The site on this target, an RlpA-like double-psi beta-barrel protein from Bradyrhizobium, posed a mixed chemical problem. It was built mostly from loops, with aromatic rings and glycines lying among both acidic and basic side chains. A binder had to cover the nonpolar surface while accommodating the charges and polar backbone around it.

Target sequence: MRAQTTLFFSMACFSFSAFSVAHAESGLASYYGYGKAGKGELTCAHRTRPFGSVLKVSYSGRTIQCRVNDRGPFIRGRIVDLSVPAARALGMMSAGVVRVSVE

Starting nanobody (VHH): QVQLVESGGGLVQAEGSLRLSCLVSGDIFSIDLMGWYRQAPGKQREFVARILGGGIIDYADSVRGRFTISKDNSKKTLYLQMGSLQPEDTAVYYCRLPSYGDYWGQGTQVTVSS

Predicted structure:
């Protein structure tokens, strides 16, 4: 009986596939002040991601990371609010509202 | 330090109007990014209206078309014009300045009687 050996190769495929799920979402980003008036802190608001978690936010070929420190936005179509430093680093200041990918 | 003081709350009949003011004092340069929140008895604090970057204004769906947020930078004052008030608008209203830390006012009570 050699099905056991074949199953071990299948187990190797099984062991990595269970955790390849991405947590990306697509939607609109806006920016608002979050946290201390200060230099360079990249923070964001998100409806459900844990406080202290770090989101990767992508727009027009740029990616930034921001630490979740607030809830919201509570506006249809919006998925993240960025702090001013985060929005500046993402290059979205003049547009005000842009479509992003969040991971 | 920064202080936020709300005023303009009170008792009003349904369909009435109120204007709330939030005076900001202390070492700040602008009130460009501010908002209003409210908390009814037994409920969590909820978003009402805010002024965002790029001059964008957001309203909660429950107040859109009835409330107007505005500001006067020279007076460092945020306003909320509330019209067509209903009993469900009864709450303590807070202004928030998140840009220099996360500052909240002490709140002003709005009570709408039927």
């Amino acid at each position: 009986m050699r099905a056991q050996t074949t199953l071990f190769f299948s187990m190797a495929c099984f062991s990595f596939s269970a955790f390849s799920v991405a947590h990306a979402e697509s939607g609109l980003a806006s920016y608002y002040g979050y946290g201390k008036a200060g230099k360079g802190e990249l923070t964001c608001a998100h409806r459900t991601r844990p406080f202290g978690s770090v989101l990767k936010v992508s727009y027009s070929g740029r990616t930034i990371q921001c630490r979740v420190n607030d809830r919201g936005p509570f506006i249809r179509g919006r998925i993240v609010d960025l702090s001013v430093p985060a929005a500046r680093a993402l290059g979205m200041m003049s547009a005000g509202v842009v479509r992003v990918s969040v991971e | 330090q920064v202080q936020l003081v709300e005023s303009g709350g009170g008792l009003v009949q349904a369909e009435g109007s109120l204007r709330l003011s939030c005076l900001v004092s202390g070492d700040i340069f602008s009130i460009d990014l501010m908002g209003w929140y409210r908390q009814a008895p037994g409920k969590q604090r909820e978003f009402v209206a805010r002024i965002l970057g790029g001059g964008i204004i957001d309203y909660a769906d429950s107040v859109r078309g009835r409330f107007t947020i505005s500001k006067d930078n020279s007076k460092k004052t945020l306003y909320l014009q509330m019209g067509s008030l209903q009993p469900e608008d009864t709450a303590v209203y807070y202004c928030r300045l998140p840009s220099y830390g996360d500052y909240w006012g002490q709140g002003t009570q709005v009570t709408v009687s039927s």

Numbering runs sequentially along each chain, without an antibody scheme. All structures and binding outcomes here were computed, and none was measured. Each variant was built on and compared with the template, the best design up to that point.

## Variant 1: L52I

With L52I made, binding was predicted to improve, and the variant became the template. In the binder's CDR2, isoleucine lay against target Y32 just as leucine had, while binder P98 gained a backbone hydrogen bond to target Y34. Branching closer to the backbone may have seated the binder slightly differently while keeping a nonpolar partner for the ring.

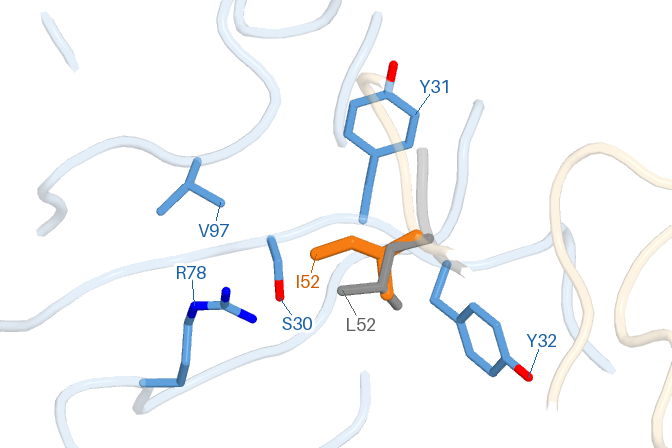
L52I near target Y31, Y32 and V97, with the old side chain gray, the new one orange and target residues blue. The close-ups each come from a single predicted structure, whose polar contacts are dashed; the description keeps to bonds found in a majority of the models.

## Variant 2: P98L

The P98L variant was dropped, with far poorer predicted binding. The CDR3 proline had rested on target Y32 and G33, with backbone hydrogen bonds to target Y34 and G35. The leucine version could not be placed reliably. In this template, proline's rigidity may have helped hold those backbones together.

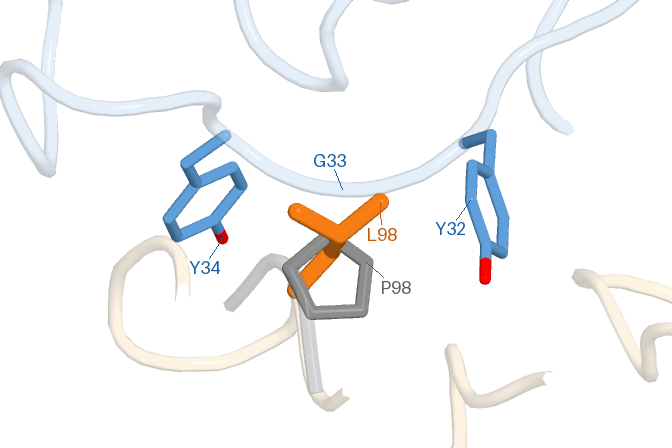
P98L laid onto the template's pose, near target Y32, G33 and Y34.

## Variant 3: L33F and P98A

With L33F and P98A included, the binder was expected to outbind the template, and both were carried forward. In CDR1, leucine had touched only target Y32, whereas phenylalanine also reached target G33 and V84, plausibly because a flat ring covers more surface. Binder A98 kept the Y32 contact and the backbone bond to Y34, but lost G33 and G35. This comparison could not divide the credit.

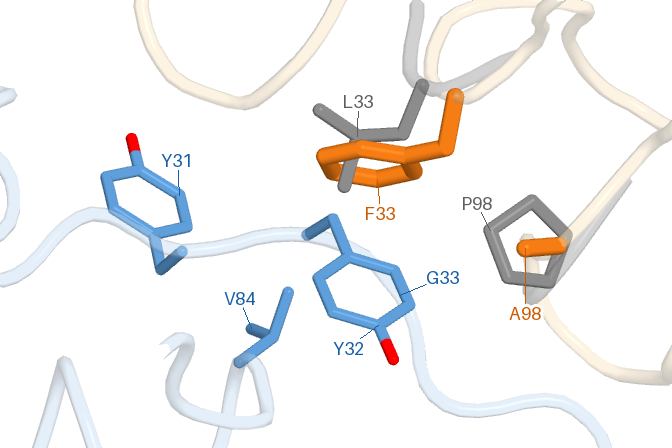
L33F and P98A near target Y31, Y32, G33 and V84.

## Variant 4: R50K

When R50K was made, predicted binding fell sharply. The CDR2 arginine had formed a salt bridge with target D81, despite the like charge of target R78 nearby. Lysine kept the charge but gave no dependable pose, suggesting that arginine's reach or its forked hydrogen-bonding tip mattered.

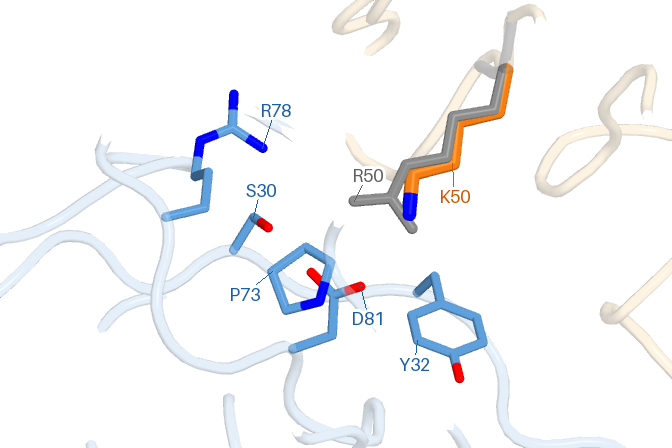
R50K laid onto the template's pose, near target R78 and D81.

## Variant 5: F33W and R50H

The F33W and R50H variant was set aside, modelled as binding far worse. No clear pose emerged. Tryptophan may have crowded the space beside target Y32, G33 and V84, while the shorter, mostly neutral histidine was a poor candidate for bridging to target D81. Either swap could have been responsible.

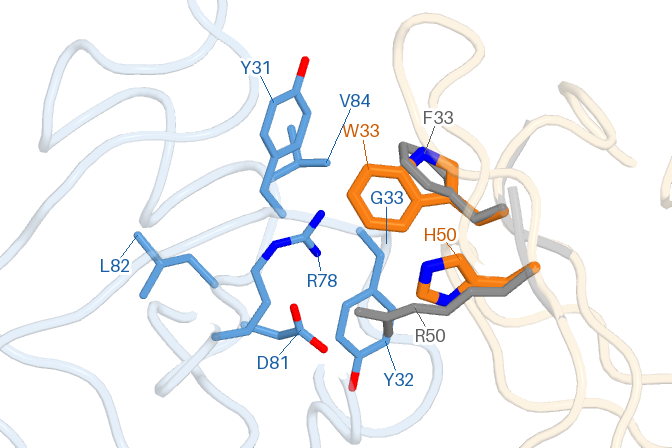
F33W and R50H laid onto the template's pose, near target Y32, V84, R78 and D81.

## Variant 6: G54T

Carrying G54T, the binder was predicted to fall far short of the template. The CDR2 glycine had hydrogen-bonded to target Y31 through its backbone. Threonine merely leaned on Y31, and binder G53 lost its backbone bond to that residue too. The added side chain probably disturbed a close approach between the chains.

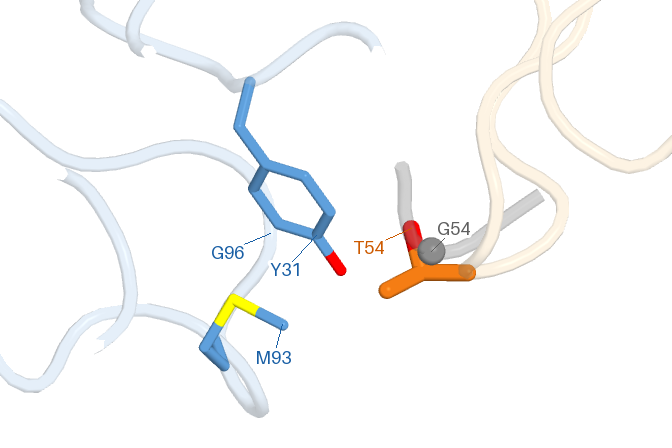
G54T near target Y31, M93 and G96.

## Variant 7: G101K

With G101K made, binding was expected to be much poorer. This CDR3 glycine had only grazed target G35, and the lysine version had no trustworthy placement. A long cation near target K36 might have been repelled, though the contacts did not establish that.

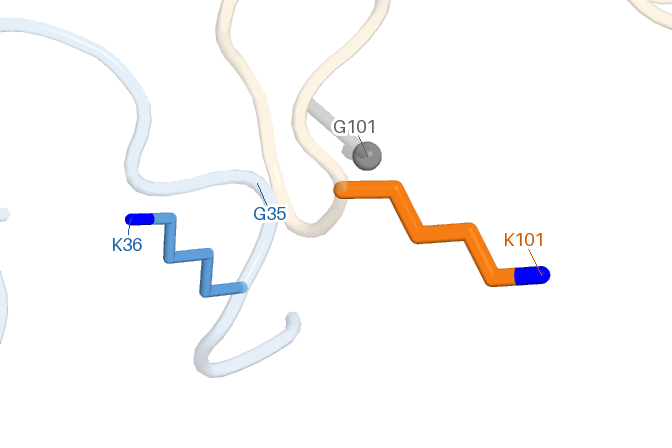
G101K laid onto the template's pose, near target G35 and K36.

## Variant 8: F33Q

The F33Q variant was discarded, its predicted binding far weaker. The binder's ring had covered target Y32, G33 and V84, and with glutamine the pose became uncertain. A flexible polar amide seemed a poor match for this largely nonpolar patch.

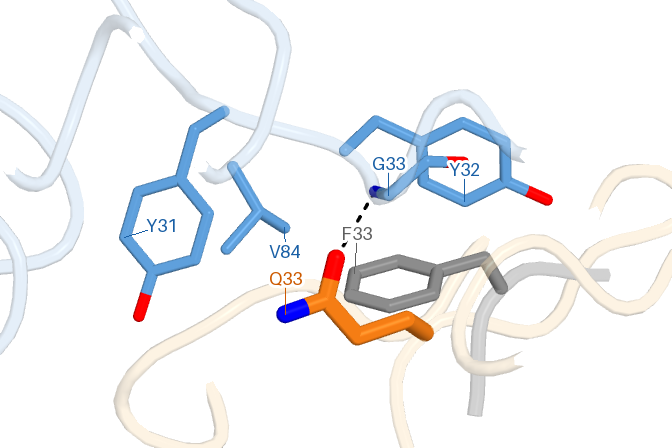
F33Q near target Y31, Y32, G33 and V84.

## Variant 9: F33H and D102S

With F33H and D102S included, the binder was computed to trail the template badly. No reliable pose was found. Histidine offered target Y32, G33 and V84 a smaller, more polar ring, and serine removed a CDR3 negative charge that had lain against target K36. Their effects could not be separated.

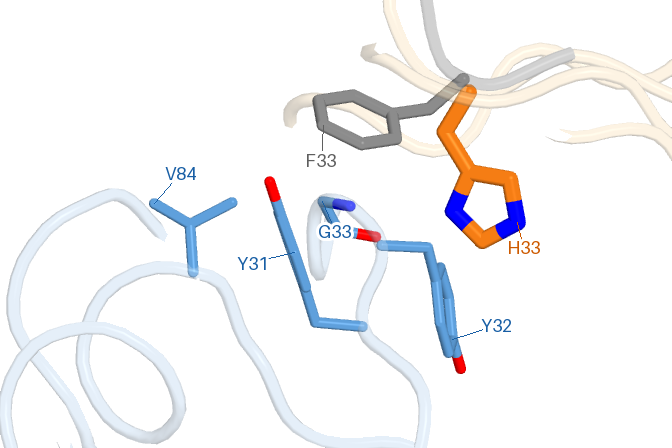
F33H laid onto the template's pose, near target Y32, G33 and V84.

## Variant 10: R96K and Y100F

When R96K and Y100F were made, predicted binding was far poorer. In CDR3, the arginine had formed a salt bridge with target D70, and the tyrosine had rested against target K39. The swaps preserved a charge and a ring, yet the pose was doubtful. Arginine's geometry, tyrosine's hydroxyl or both may have mattered.

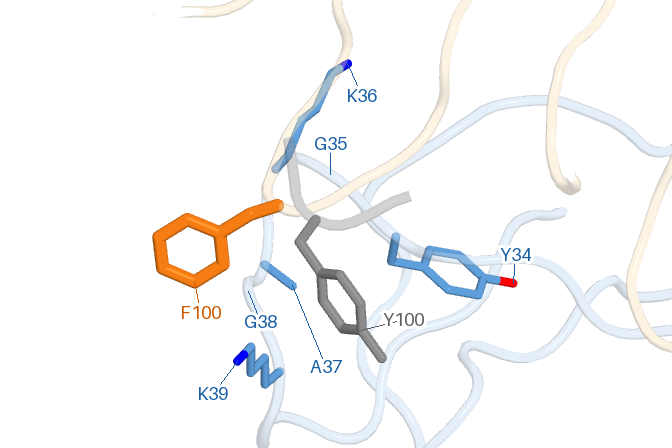
Y100F laid onto the template's pose, near target Y34, K36 and K39.

## Variant 11: F33L

The F33L variant was dropped, predicted to bind much worse. Restoring leucine kept target Y32 but gave up G33 and V84. Farther away, binder F47 left target F74, binder R96 lost its salt bridge to target D70, and binder D102 left target K36. The ring apparently steadied the wider interface. Because A98 was still present, this pointed to phenylalanine as the likelier source of variant 3's gain.

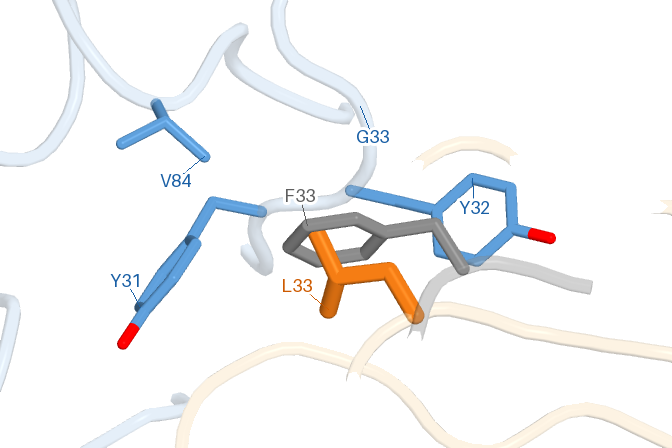
F33L near target Y31, Y32, G33 and V84.

## Variant 12: R96H

Carrying R96H, the binder was expected to underperform the template by a wide margin. It could not be placed with any certainty. Histidine, shorter than arginine and mostly uncharged, probably could not sustain the salt bridge to target D70.

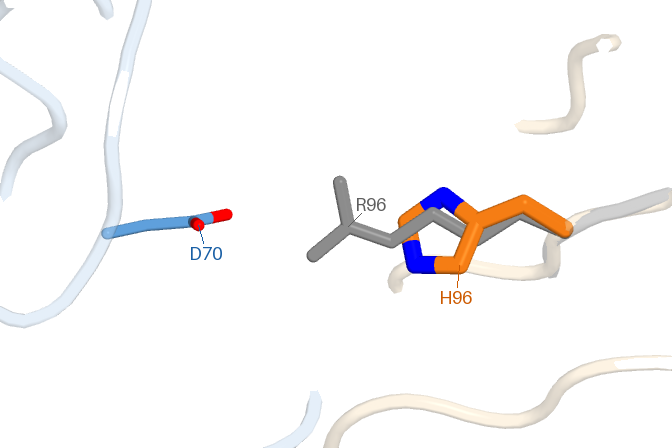
R96H laid onto the template's pose, near target D70.

## Variant 13: G53I

With G53I made, modelled binding was far poorer. This CDR2 glycine had shared a backbone-to-backbone hydrogen bond with target Y31, and the isoleucine version had no convincing pose. A branched side chain may have blocked that approach or strained the loop.

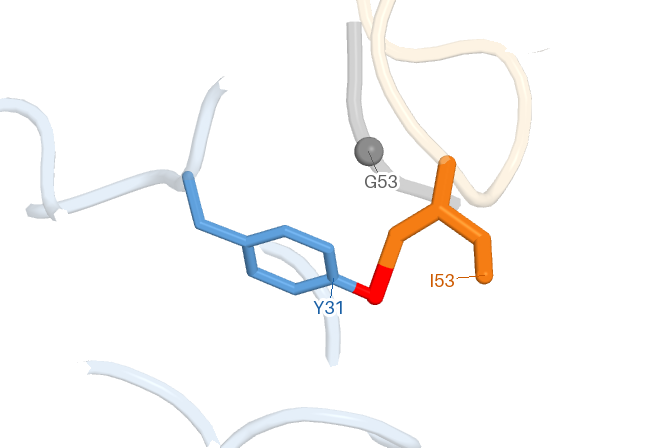
G53I near target Y31.

## Variant 14: G53R and Y100D

The G53R and Y100D variant was set aside, with much weaker predicted binding and an unresolved pose. Arginine added bulk where glycine had bonded to target Y31. Aspartate could in principle attract target K39, but removed the ring that had lain against it. The paired result left aspartate's own effect unknown.

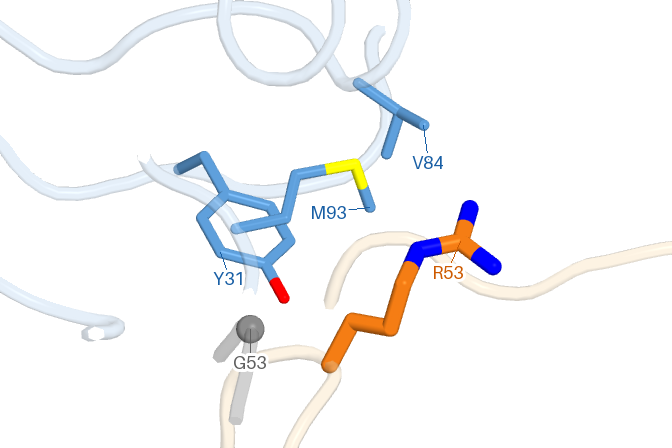
G53R laid onto the template's pose, near target Y31, V84 and M93.

## Variant 15: R96Y

With R96Y included, the binder was predicted to lag far behind the template. Its placement was again unreliable. Tyrosine can donate a hydrogen bond but has no positive charge for target D70, so a lost salt bridge was a plausible cause, as with histidine.

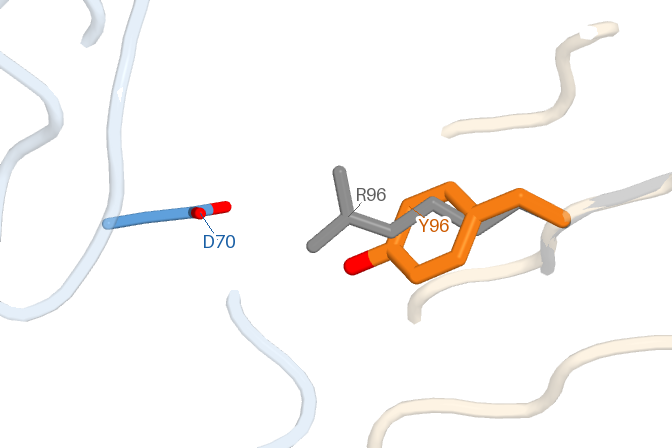
R96Y laid onto the template's pose, near target D70.

## Variant 16: F33M

When F33M was made, computed binding dropped steeply. Methionine still touched target Y32, G33 and V84, so the contacts did not explain the loss. A flexible chain may have supported the same neighbors less firmly than a rigid ring.

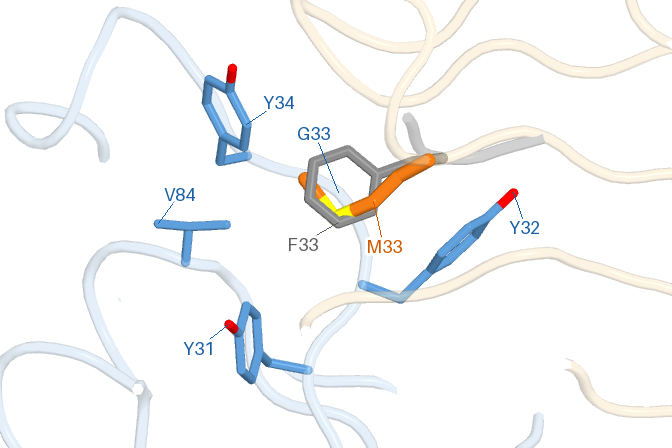
F33M near target Y32, G33, Y34 and V84.

## Variant 17: G101D

The G101D variant brought no clear predicted gain or loss, and the template stayed. Where glycine had brushed target G35, aspartate made no lasting contact. Binder F29 and F33 gained contact with target Y34, and binder D32 hydrogen-bonded to it. Meanwhile binder A98 lost its backbone bond to Y34, binder I56 left target V97, and binder D102 left target K36. These shifts apparently balanced. Tolerance of aspartate suggested that lysine's trouble here had been its charge or length.

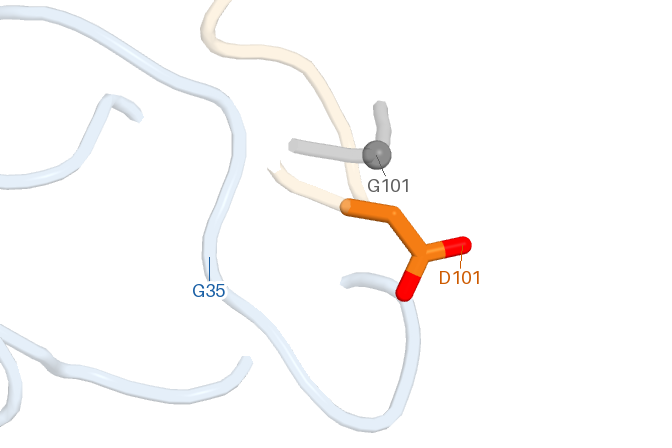
G101D near target G35.

## Variant 18: I56L and Y100I

Carrying I56L and Y100I, the binder was expected to do far worse than the template. No credible pose was obtained. Leucine reshaped the CDR2 side chain that had met target G96 and V97, while isoleucine replaced the ring beside target K39. Either change in shape could have spoiled the fit.

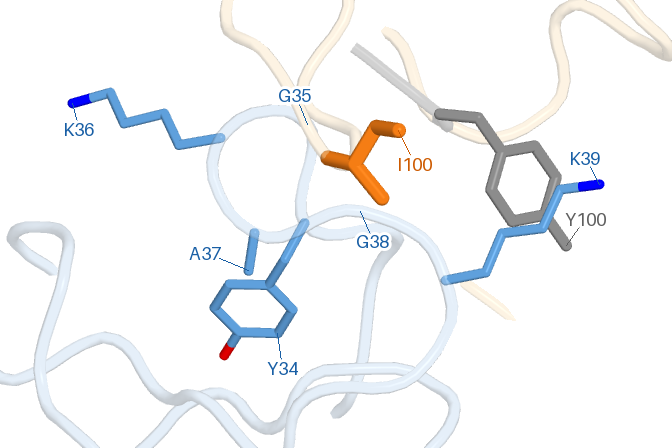
Y100I laid onto the template's pose, near target Y34, K36 and K39.

## Variant 19: A98L

With A98L made, binding was predicted to be far better, and the swap was kept. Leucine retained alanine's contact with target Y32 and its backbone bond to target Y34, and also reached target G33. Binder F29 and F33 gained contact with Y34, and binder D102 formed a salt bridge with target K36.

The same leucine had fared badly in variant 2, which differed from this design only in having L33 instead of F33. The phenylalanine may have steadied the target's Y32 to Y34 stretch enough for leucine to add useful nonpolar contact without proline's rigidity.

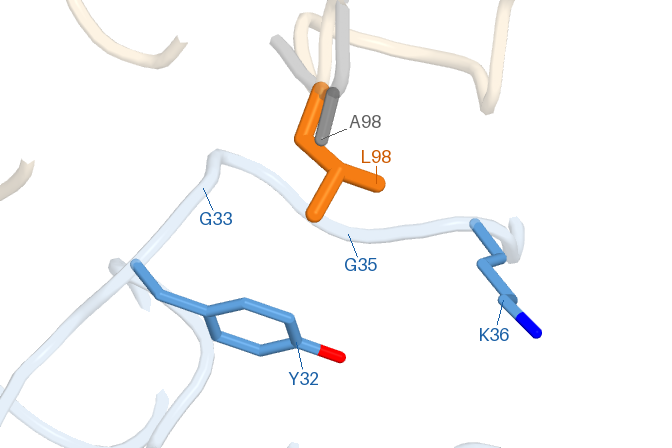
A98L near target Y32, G33, G35 and K36.

## The resulting design

Variant 19 was the best overall, carrying L33F, L52I and P98L relative to the start. It was predicted to bind far better than the starting nanobody, and its interface was modelled with confidence.

Final sequence: QVQLVESGGGLVQAEGSLRLSCLVSGDIFSIDFMGWYRQAPGKQREFVARIIGGGIIDYADSVRGRFTISKDNSKKTLYLQMGSLQPEDTAVYYCRLLSYGDYWGQGTQVTVSS

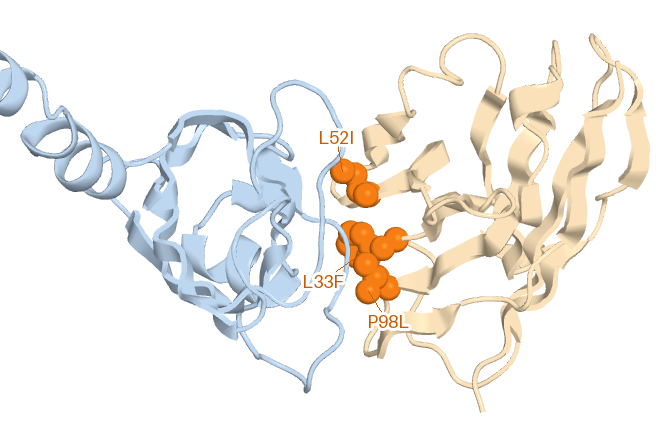
The whole final complex, with the target pale blue, the binder pale orange and the side chains that differ from the start as orange spheres.

## What the predictions favored

The target's Y31 to G35 stretch called for nonpolar cover and backbone partners. The predictions favored phenylalanine at binder position 33, spanning that segment and target V84, over leucine, methionine or glutamine. They favored isoleucine at binder 52 against target Y32, and leucine at binder 98 provided F33 was present. Glycines at binder 53 and 54 allowed backbone bonding to target Y31, and the side chains tried there were disfavored.

Around this core, the predictions favored arginines at binder 50 and 96, facing target D81 and D70. Lysine was a poor substitute at 50, as were histidine and tyrosine at 96. Binder 101 tolerated aspartate but not lysine, and its glycine ended up backbone-bonded to target G35.

Binder D58, D61 and D102 paired with target R78, R76 and K36. Binder F47 covered target F74 and I75, binder I56 met target G96 and V97, and binder Y100 lay against target Y34 and K39. None of these was swapped alone, so their individual worth stayed uncertain. Overall, the predictions favored keeping the salt bridges and the CDR2 glycines intact, and judging each nonpolar side chain together with its neighbors.